Researcher: The target is plasmid stabilization system protein ParE, from Acidobacteriota: MRIVWTESAADDLASIVEHISEDSVEAARSVARAIFAGVLNLRQMPHVGRKRSADNSRELVFAPWPYVVLYEVSGDRIYVKAIRHTSRDWSR
The starting antibody Fv, with each chain numbered sequentially, is: VH: QVQLVQSGAEVKKPGSSVKVSCKASGYTFSVHGMHWVRQAPGQGLEWIGVIIPIIDEAAYNQKFKGRATITADKSTSTAYMELSSLRSEDTAVYYCARGGSRKFFSVGLMDVWGQGTLVTVSS VL: QIQLTQSPSSLSASVGDRVTITCSASSSVNNIYWYQQKPGKAPKAWIYKTSNLVSGVPSRFSGSGSGTDYTLTISSLQPEDFATYYCQQYEDYTWTFGGGTKVEIK

In silico complex, binder last:
Amino acid sequence: MRIVWTESAADDLASIVEHISEDSVEAARSVARAIFAGVLNLRQMPHVGRKRSADNSRELVFAPWPYVVLYEVSGDRIYVKAIRHTSRDWSR
Amino acid sequence: QVQLVQSGAEVKKPGSSVKVSCKASGYTFSVHGMHWVRQAPGQGLEWIGVIIPIIDEAAYNQKFKGRATITADKSTSTAYMELSSLRSEDTAVYYCARGGSRKFFSVGLMDVWGQGTLVTVSS
Amino acid sequence: QIQLTQSPSSLSASVGDRVTITCSASSSVNNIYWYQQKPGKAPKAWIYKTSNLVSGVPSRFSGSGSGTDYTLTISSLQPEDFATYYCQQYEDYTWTFGGGTKVEIK
């Protein structure tokens, strides 16, 4: 499986990290490392994320962090589509 | 202004190591990838690897795995590339390059380049 | 890994000529990025996401393609366009360049 970051997802990550960094660089590092590690693990476990009812995408959860990664498995590629905050109602 | 300033030219003997520095200014160093790319005389561009400083983890071209080490120092906004066990075919100009602008972000693009550092490996 | 083959490796052209450079990928890619390099200088970002011109790039440049086949076109070659052009792709944390196409004065 090959990981492909969309431009939108990469921008989401950068925005999240910059926002958190205003208050805590250490927290920003922890969130960034958790998201990158979780996404990298999709190479081995592409179906670990929960299927969404709204489309063919999956959600990767990063407890205790309030973020989910939206991704899609298509052929031999995994498309990282977005990163969303869990307190938002983005599944609609 | 976004700027990448690299360390000066180096002459090295085979079997030694070189460490090239790249000082960044004018942007948020920690959240942009910093790539290293080399170009042997008369040859094309060859990607070595990339680091995202906040994560402090690097990805490498398989060709250089085991010989190249890419690091970043967030306190000085400086990236480093060290190449060990040098050979004559490692003679090249070594560039650092910033991955993508945040405002008009493109994951694949290297949008700002350093001036290059000539490394010459000769007996 | 994905290999990019540029064609031709070099070409000679006159000011005002239409120039087309190709970049062929060994398997399907999502986007191609282009760089211009002049002798003794660092490369400059030129085209991103296949068809988008980097700010400051003249409108005589265009990019197109999909799948495995991509092109960079200069509609009317100018003296400042004589350079080497590289295509590039990324996938799975790996960045790959083509071999370059040198555009020379005839």
């Amino acid at each position: 499986m090959r990981i492909v970051w969309t431009e939108s997802a990469a921008d989401d990550l950068a925005s999240i990290v910059e926002h958190i960094s205003e208050d805590s660089v250490e927290a920003a590092r922890s969130v960034a490392r958790a998201i990158f590690a979780g996404v990298l693990n999709l190479r081995q476990m592409p179906h670990v994320g929960r299927k969404r009812s709204a489309d063919n995408s999956r959600e990767l959860v990063f407890a205790p962090w309030p973020y989910v990664v939206l991704y899609e498995v298509s052929g031999d590629r995994i498309y990282v589509k977005a990163i969303r905050h869990t307190s938002r109602d983005w599944s609609r | 202004q976004v700027q990448l300033v690299q360390s000066g030219a180096e002459v090295k003997k085979p079997g030694s190591s070189v460490k090239v520095s790249c000082k960044a200014s004018g942007y948020t160093f920690s959240v942009h990838g910093m790539h290293w790319v080399r170009q042997a005389p008369g040859q094309g561009l060859e990607w070595i690897g990339v680091i995202i400083p906040i994560i402090d983890e690097a990805a490498y071209n398989q060709k250089f795995k085991g010989r190249a080490t890419i690091t970043a120092d967030k306190s000085t906004s400086t990236a480093y590339m060290e190449l060990s066990s040098l050979r004559s075919e490692d003679t090249a100009v070594y560039y650092c390059a910033r991955g993508g602008s945040r405002k008009f972000f493109s994951v694949g693009l290297m949008d700002v380049w350093g001036q290059g550092t000539l490394v010459t490996v000769s007996s | 890994q994905i290999q990019l083959t540029q064609s031709p490796s070099s070409l000679s052209a006159s000011v005002g000529d239409r120039v087309t450079i190709t970049c062929s990928a060994s398997s399907s890619v999502n986007n191609i990025y282009w760089y211009q390099q002049k002798p003794g200088k660092a490369p400059k970002a030129w085209i991103y996401k296949t068809s988008n011109l980097v700010s400051g790039v003249p409108s005589r440049f265009s990019g197109s393609g999909s799948g495995t086949d991509y092109t960079l076109t200069i509609s009317s070659l100018q003296p400042e366009d004589f350079a080497t052009y590289y295509c590039q792709q990324y996938e799975d944390y790996t960045w790959t360049f083509g071999g370059g196409t040198k555009v020379e004065i005839k």

Modeller: All structures and binding changes here are computed predictions, unconfirmed by measurement.

Researcher: How does heavy-chain F105G fare against the starting design?

Modeller: It is predicted to fare worse. The phenylalanine rests against target A10, whereas glycine only grazes target E7. Losing that nonpolar contact probably explains the drop. The start remains the running best.

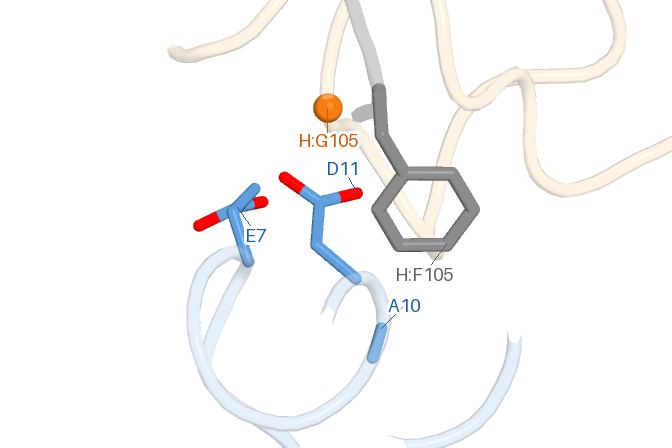
Heavy-chain F105G, with the old side chain gray, the new residue orange, and target E7, A10 and D11 blue. These views use one predicted model apiece and draw its polar contacts as dashes; the description keeps to bonds found in a majority of the models.

Researcher: Does heavy-chain R102K with light-chain Y90R make the binder stick better?

Modeller: No, predicted binding is far worse, with no reliable pose. Heavy-chain R102 normally forms salt bridges with target D11 and E18 and hydrogen-bonds to S15, while light-chain Y90 skims target W5. Either swap could be responsible.

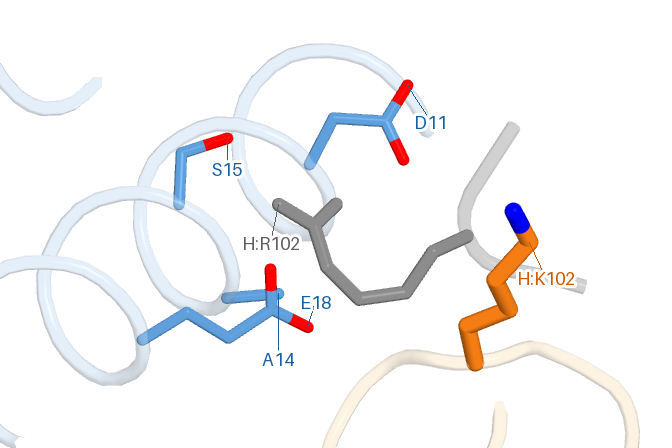
Heavy-chain R102K beside target D11, S15 and E18.

Researcher: Would binding be better or worse after light-chain Y33R and D92N?

Modeller: Far worse, the prediction says, and the mutant cannot be placed confidently. Light-chain Y33 only brushes target E7, but D92 lies against target R2, hydrogen-bonds to the I3 backbone and pairs with R43. Asparagine removes that pairing's negative charge, though the two swaps cannot be judged separately.

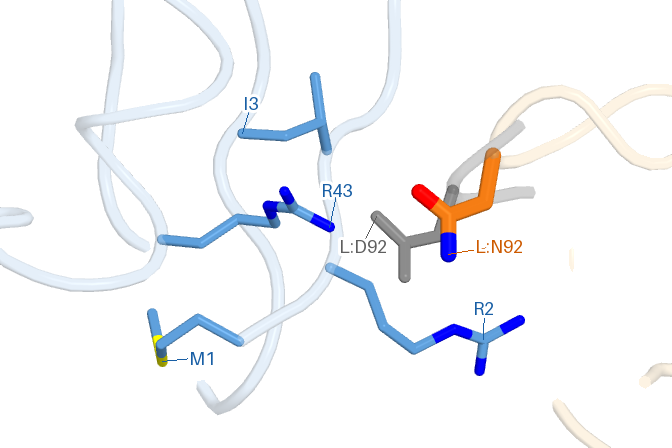
Light-chain D92N near target R2, I3 and R43.

Researcher: Is the effect of light-chain D92W on affinity positive, negative or null?

Modeller: Strongly negative, as modelled. No trustworthy pose emerges. Tryptophan cannot replace the aspartate's salt bridge to target R43, and its bulk may disturb the hydrogen bonds to the target strand at I3.

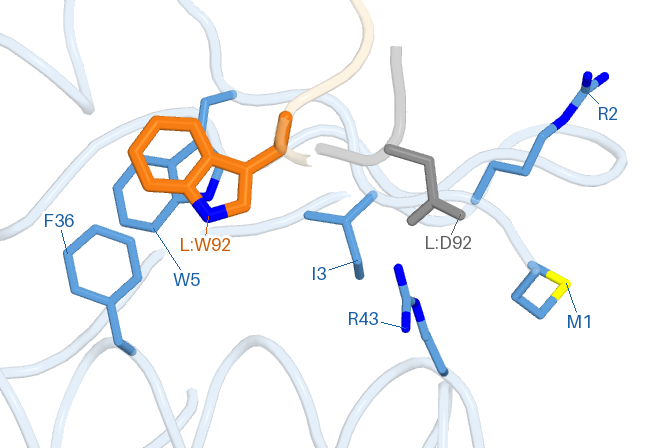
Light-chain D92W laid onto the earlier pose, with target R2, I3 and R43.

Researcher: How does heavy-chain I55M compare with the running best?

Modeller: It is expected to fare about equally. Both side chains sit against target A32 and F36, and a backbone hydrogen bond to R33 persists. Methionine adds packing against target R33, and heavy-chain I54 gains a backbone hydrogen bond to target R29, without evident benefit. Isoleucine stays.

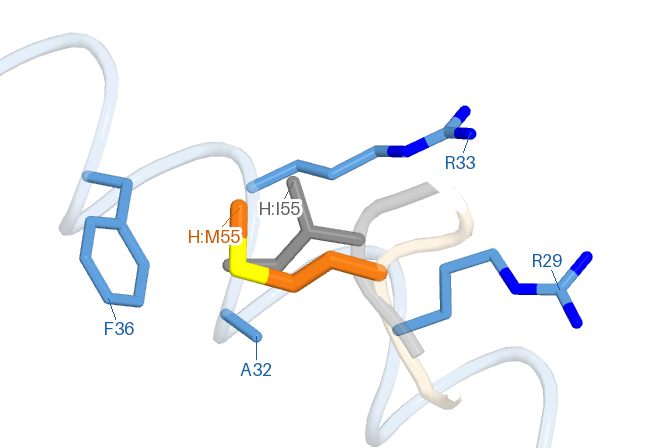
Heavy-chain I55M among target R29, A32, R33 and F36.

Researcher: Do heavy-chain T28I and light-chain E91Y improve binding?

Modeller: Yes, they improve predicted binding, and both enter the running best. Heavy-chain position 28 loses its faint touch on target E18. Light-chain position 91 gives up salt bridges to target R2 and R77 but stays against V4.

The pose shifts: heavy-chain I54 and I55 gain packing against target A28 and R33 respectively, and heavy-chain R102 hydrogen-bonds to the target S8 backbone. Heavy-chain V107 leaves target W5, and backbone hydrogen bonds to target R33 and R77 disappear. The gain may come from this reseating, but neither swap can take the credit alone.

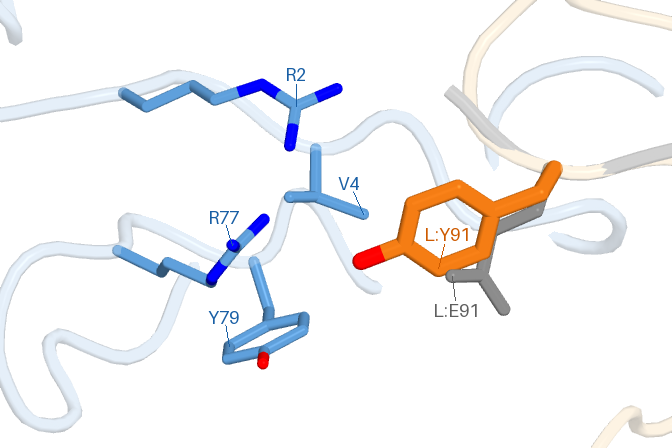
Light-chain E91Y, with the old binder laid onto the new pose, near target R2, V4 and R77.

Researcher: Better or worse after light-chain Y90L?

Modeller: Much worse by prediction, with no dependable pose. In the running best, this tyrosine now hydrogen-bonds to the target W5 backbone and leans on E7. Leucine lacks both the hydroxyl and the ring, which likely explains the loss.

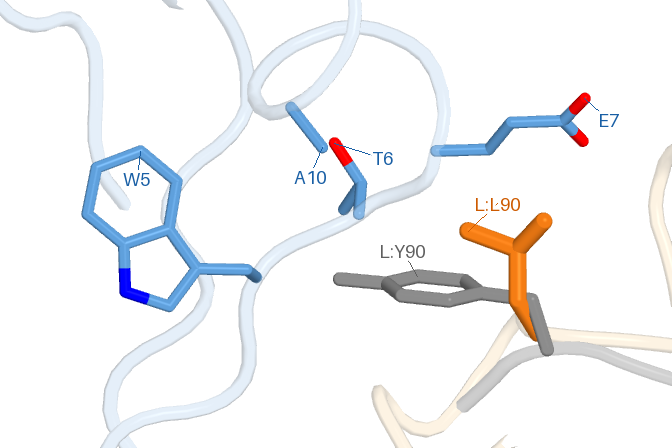
Light-chain Y90L beside target W5, T6 and E7.

Researcher: What effect do light-chain Y90E and D92Y have on affinity together?

Modeller: A large negative one is predicted, and the pose is uncertain. The swaps put two sets of contacts at risk: those of light-chain Y90, and those of D92, which now pairs with target R2, touches V4 and hydrogen-bonds to the W5 backbone. Glutamate might also repel target E7.

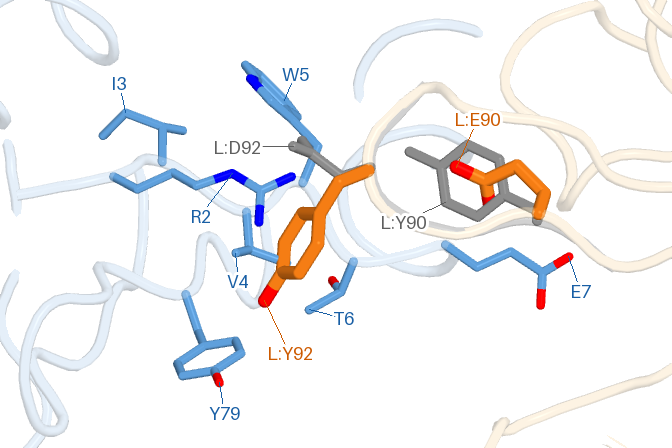
Light-chain Y90E and D92Y laid onto the earlier pose, with target R2, V4, W5 and E7.

Researcher: How does the heavy-chain G108K mutant fare?

Modeller: Far worse in the prediction, without a credible pose. Glycine just reaches target E7. Lysine would complement that charge, so I infer that its long side chain does not fit.

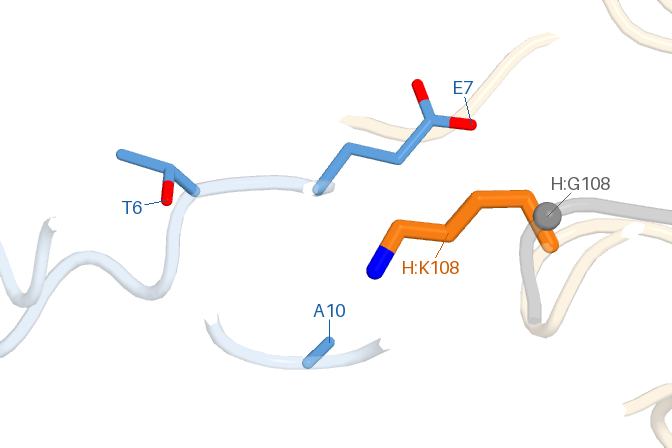
Heavy-chain G108K near target T6, E7 and A10.

Researcher: Does heavy-chain V31H with light-chain Y33R help it stick?

Modeller: No, modelled binding falls sharply, and no pose is convincing. Heavy-chain V31 nestles against target V17 and E18, while light-chain Y33 now lies against target E7 and hydrogen-bonds to it. Both mutants containing Y33R do badly, but neither isolates it.

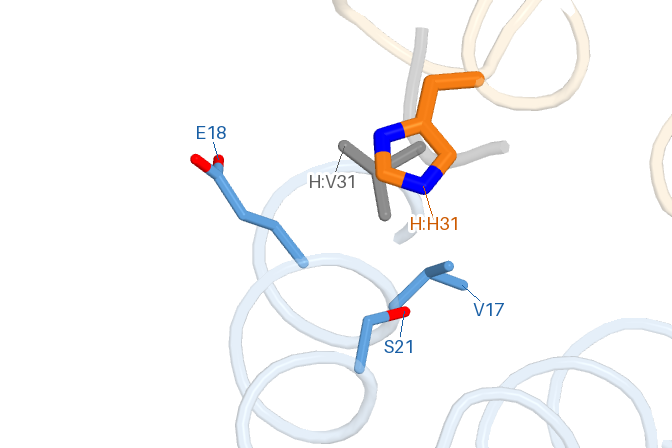
Heavy-chain V31H beside target V17, E18 and S21.

Researcher: Would light-chain D92V bind better or worse?

Modeller: Far worse is the expectation, with the pose unresolved. Valine is close to aspartate in size, but its side chain can neither pair with target R2 nor hydrogen-bond to the W5 backbone. This suggests the position needs aspartate's chemistry as well as its compactness.

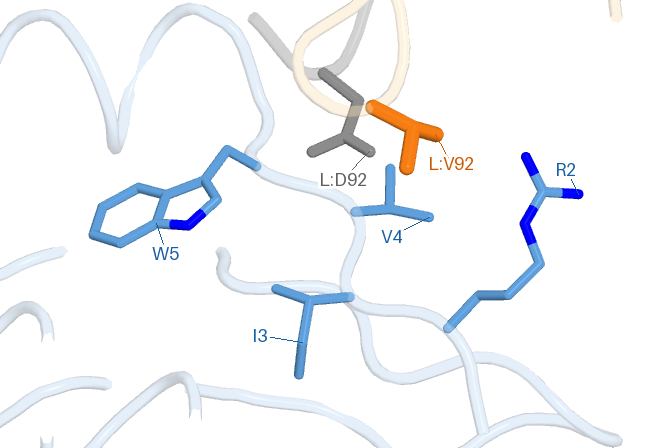
Light-chain D92V alongside target R2, V4 and W5.

Researcher: Is heavy-chain S101Y positive, negative or null for affinity?

Modeller: Heavily negative, as computed, with no reliable placement. Serine makes only glancing contact with target D11 and E18, so lost contacts explain little. A large ring may crowd the target helix or distort the binder's loop.

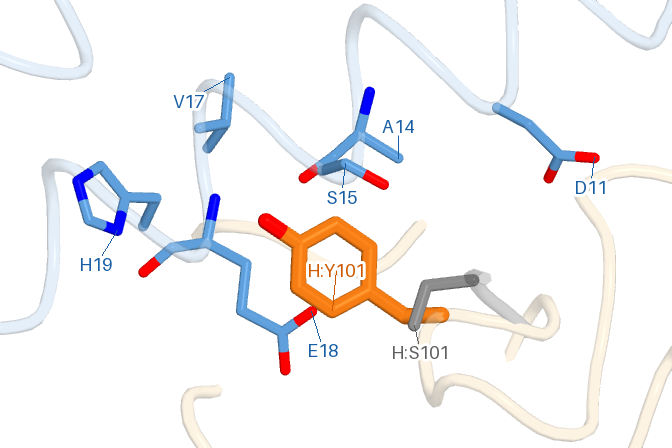
Heavy-chain S101Y laid onto the earlier pose, with target D11, A14 and E18.

Researcher: How does heavy-chain S30G do against the running best?

Modeller: It is predicted to do far worse. A marginal contact with target V25 vanishes, heavy-chain I54 leaves target V17, and heavy-chain R102 loses its bond to the target S8 backbone. Glycine may loosen its loop, but the local contact hardly explains so large a drop.

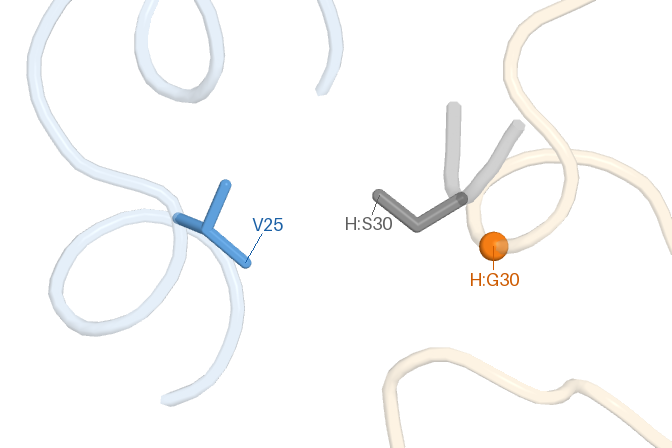
Heavy-chain S30G near target V25.

Researcher: Does heavy-chain K103Y strengthen binding?

Modeller: No, expected binding is much weaker. Lysine lies against target E18, whereas tyrosine finds no lasting contact. The pose shifts, adding contacts with target E7 and R77 but losing those of heavy-chain I54 with target V17 and heavy-chain R102 with target S8 and D12. A positive charge probably suits this acidic helix better.

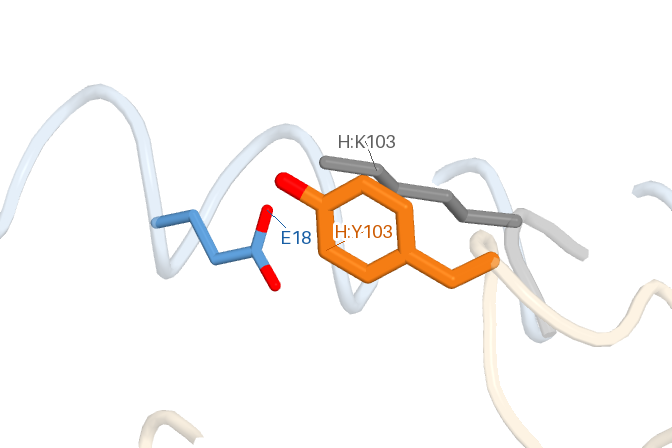
Heavy-chain K103Y, with the old binder laid onto the new pose, beside target E18.

Researcher: Better or worse with heavy-chain S106D and light-chain K49Y?

Modeller: Far worse, as modelled, and no pose is secure. Heavy-chain S106 hydrogen-bonds to target E7 and D11, and light-chain K49 forms a salt bridge with that same D11. Adding an acid and removing a base plausibly creates repulsion, though each swap's share is unknown.

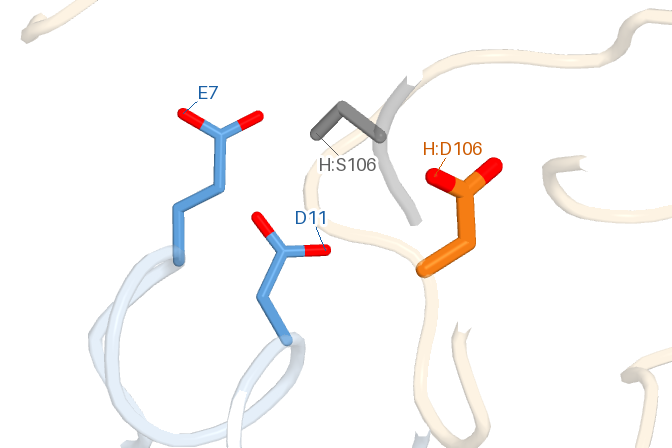
Heavy-chain S106D laid onto the earlier pose, with target E7 and D11.

Researcher: Is the effect of heavy-chain G108S positive, negative or null?

Modeller: Positive in the prediction, so it joins the running best. Where glycine hardly meets target E7, serine hydrogen-bonds to it, apparently fitting where lysine does not. Heavy-chain R102 also trades contacts with target S8, D11 and D12 for packing and a backbone hydrogen bond with E18 and a salt bridge to E22, which may contribute.

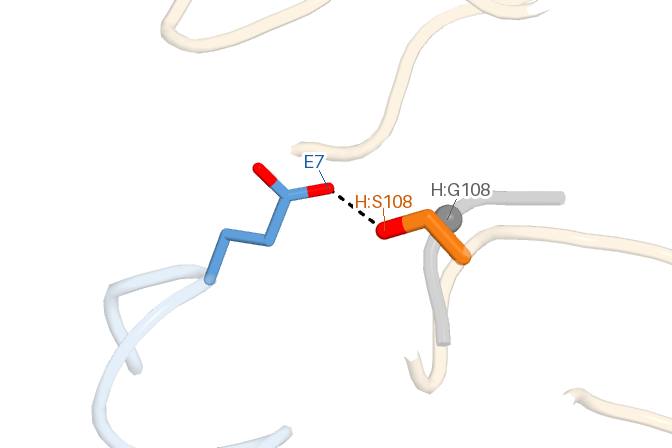
Heavy-chain G108S beside target E7.

Researcher: Which design is best overall?

Modeller: The one carrying heavy-chain T28I and G108S with light-chain E91Y. It is predicted to bind far better than the start, with a confidently modelled interface: VH: QVQLVQSGAEVKKPGSSVKVSCKASGYIFSVHGMHWVRQAPGQGLEWIGVIIPIIDEAAYNQKFKGRATITADKSTSTAYMELSSLRSEDTAVYYCARGGSRKFFSVSLMDVWGQGTLVTVSS VL: QIQLTQSPSSLSASVGDRVTITCSASSSVNNIYWYQQKPGKAPKAWIYKTSNLVSGVPSRFSGSGSGTDYTLTISSLQPEDFATYYCQQYYDYTWTFGGGTKVEIK

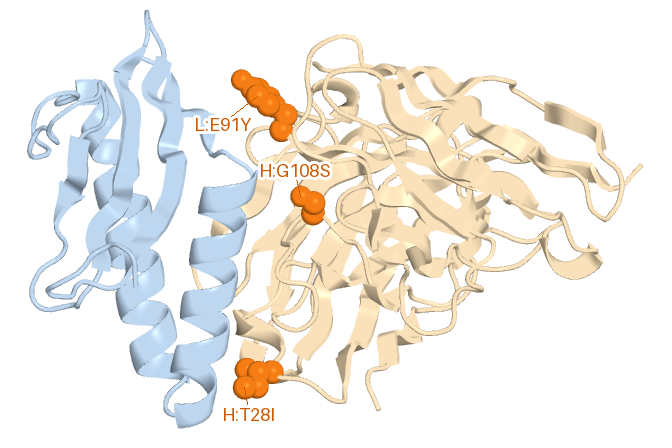
The final complex, with the target pale blue, the binder pale orange and the changed side chains as orange spheres.

Researcher: What does this target want from a binder?

Modeller: The predictions favor hydrogen-bond donors around target E7, supplied by heavy-chain S108 and light-chain N30, N31 and Y33. They favor positive charges along the same acidic helix: light-chain K49 at target D11, heavy-chain R102 at target E18 and E22, and lysine kept at heavy-chain position 103.

Along the target strand from R2 to W5, they favor light-chain D92 for its salt bridge and its bond to the backbone, flanked by tyrosines at 90, 91 and 93. Nonpolar heavy-chain V31, I54 and I55 cover target V17, A28, A32 and F36.

They disfavor replacing light-chain Y90 or D92, putting large side chains at heavy-chain 101 or 108, and cutting heavy-chain S30 or F105 down to glycine. Extra negative charge near target E7 and D11 also looks unfavorable, though that evidence comes only from paired swaps.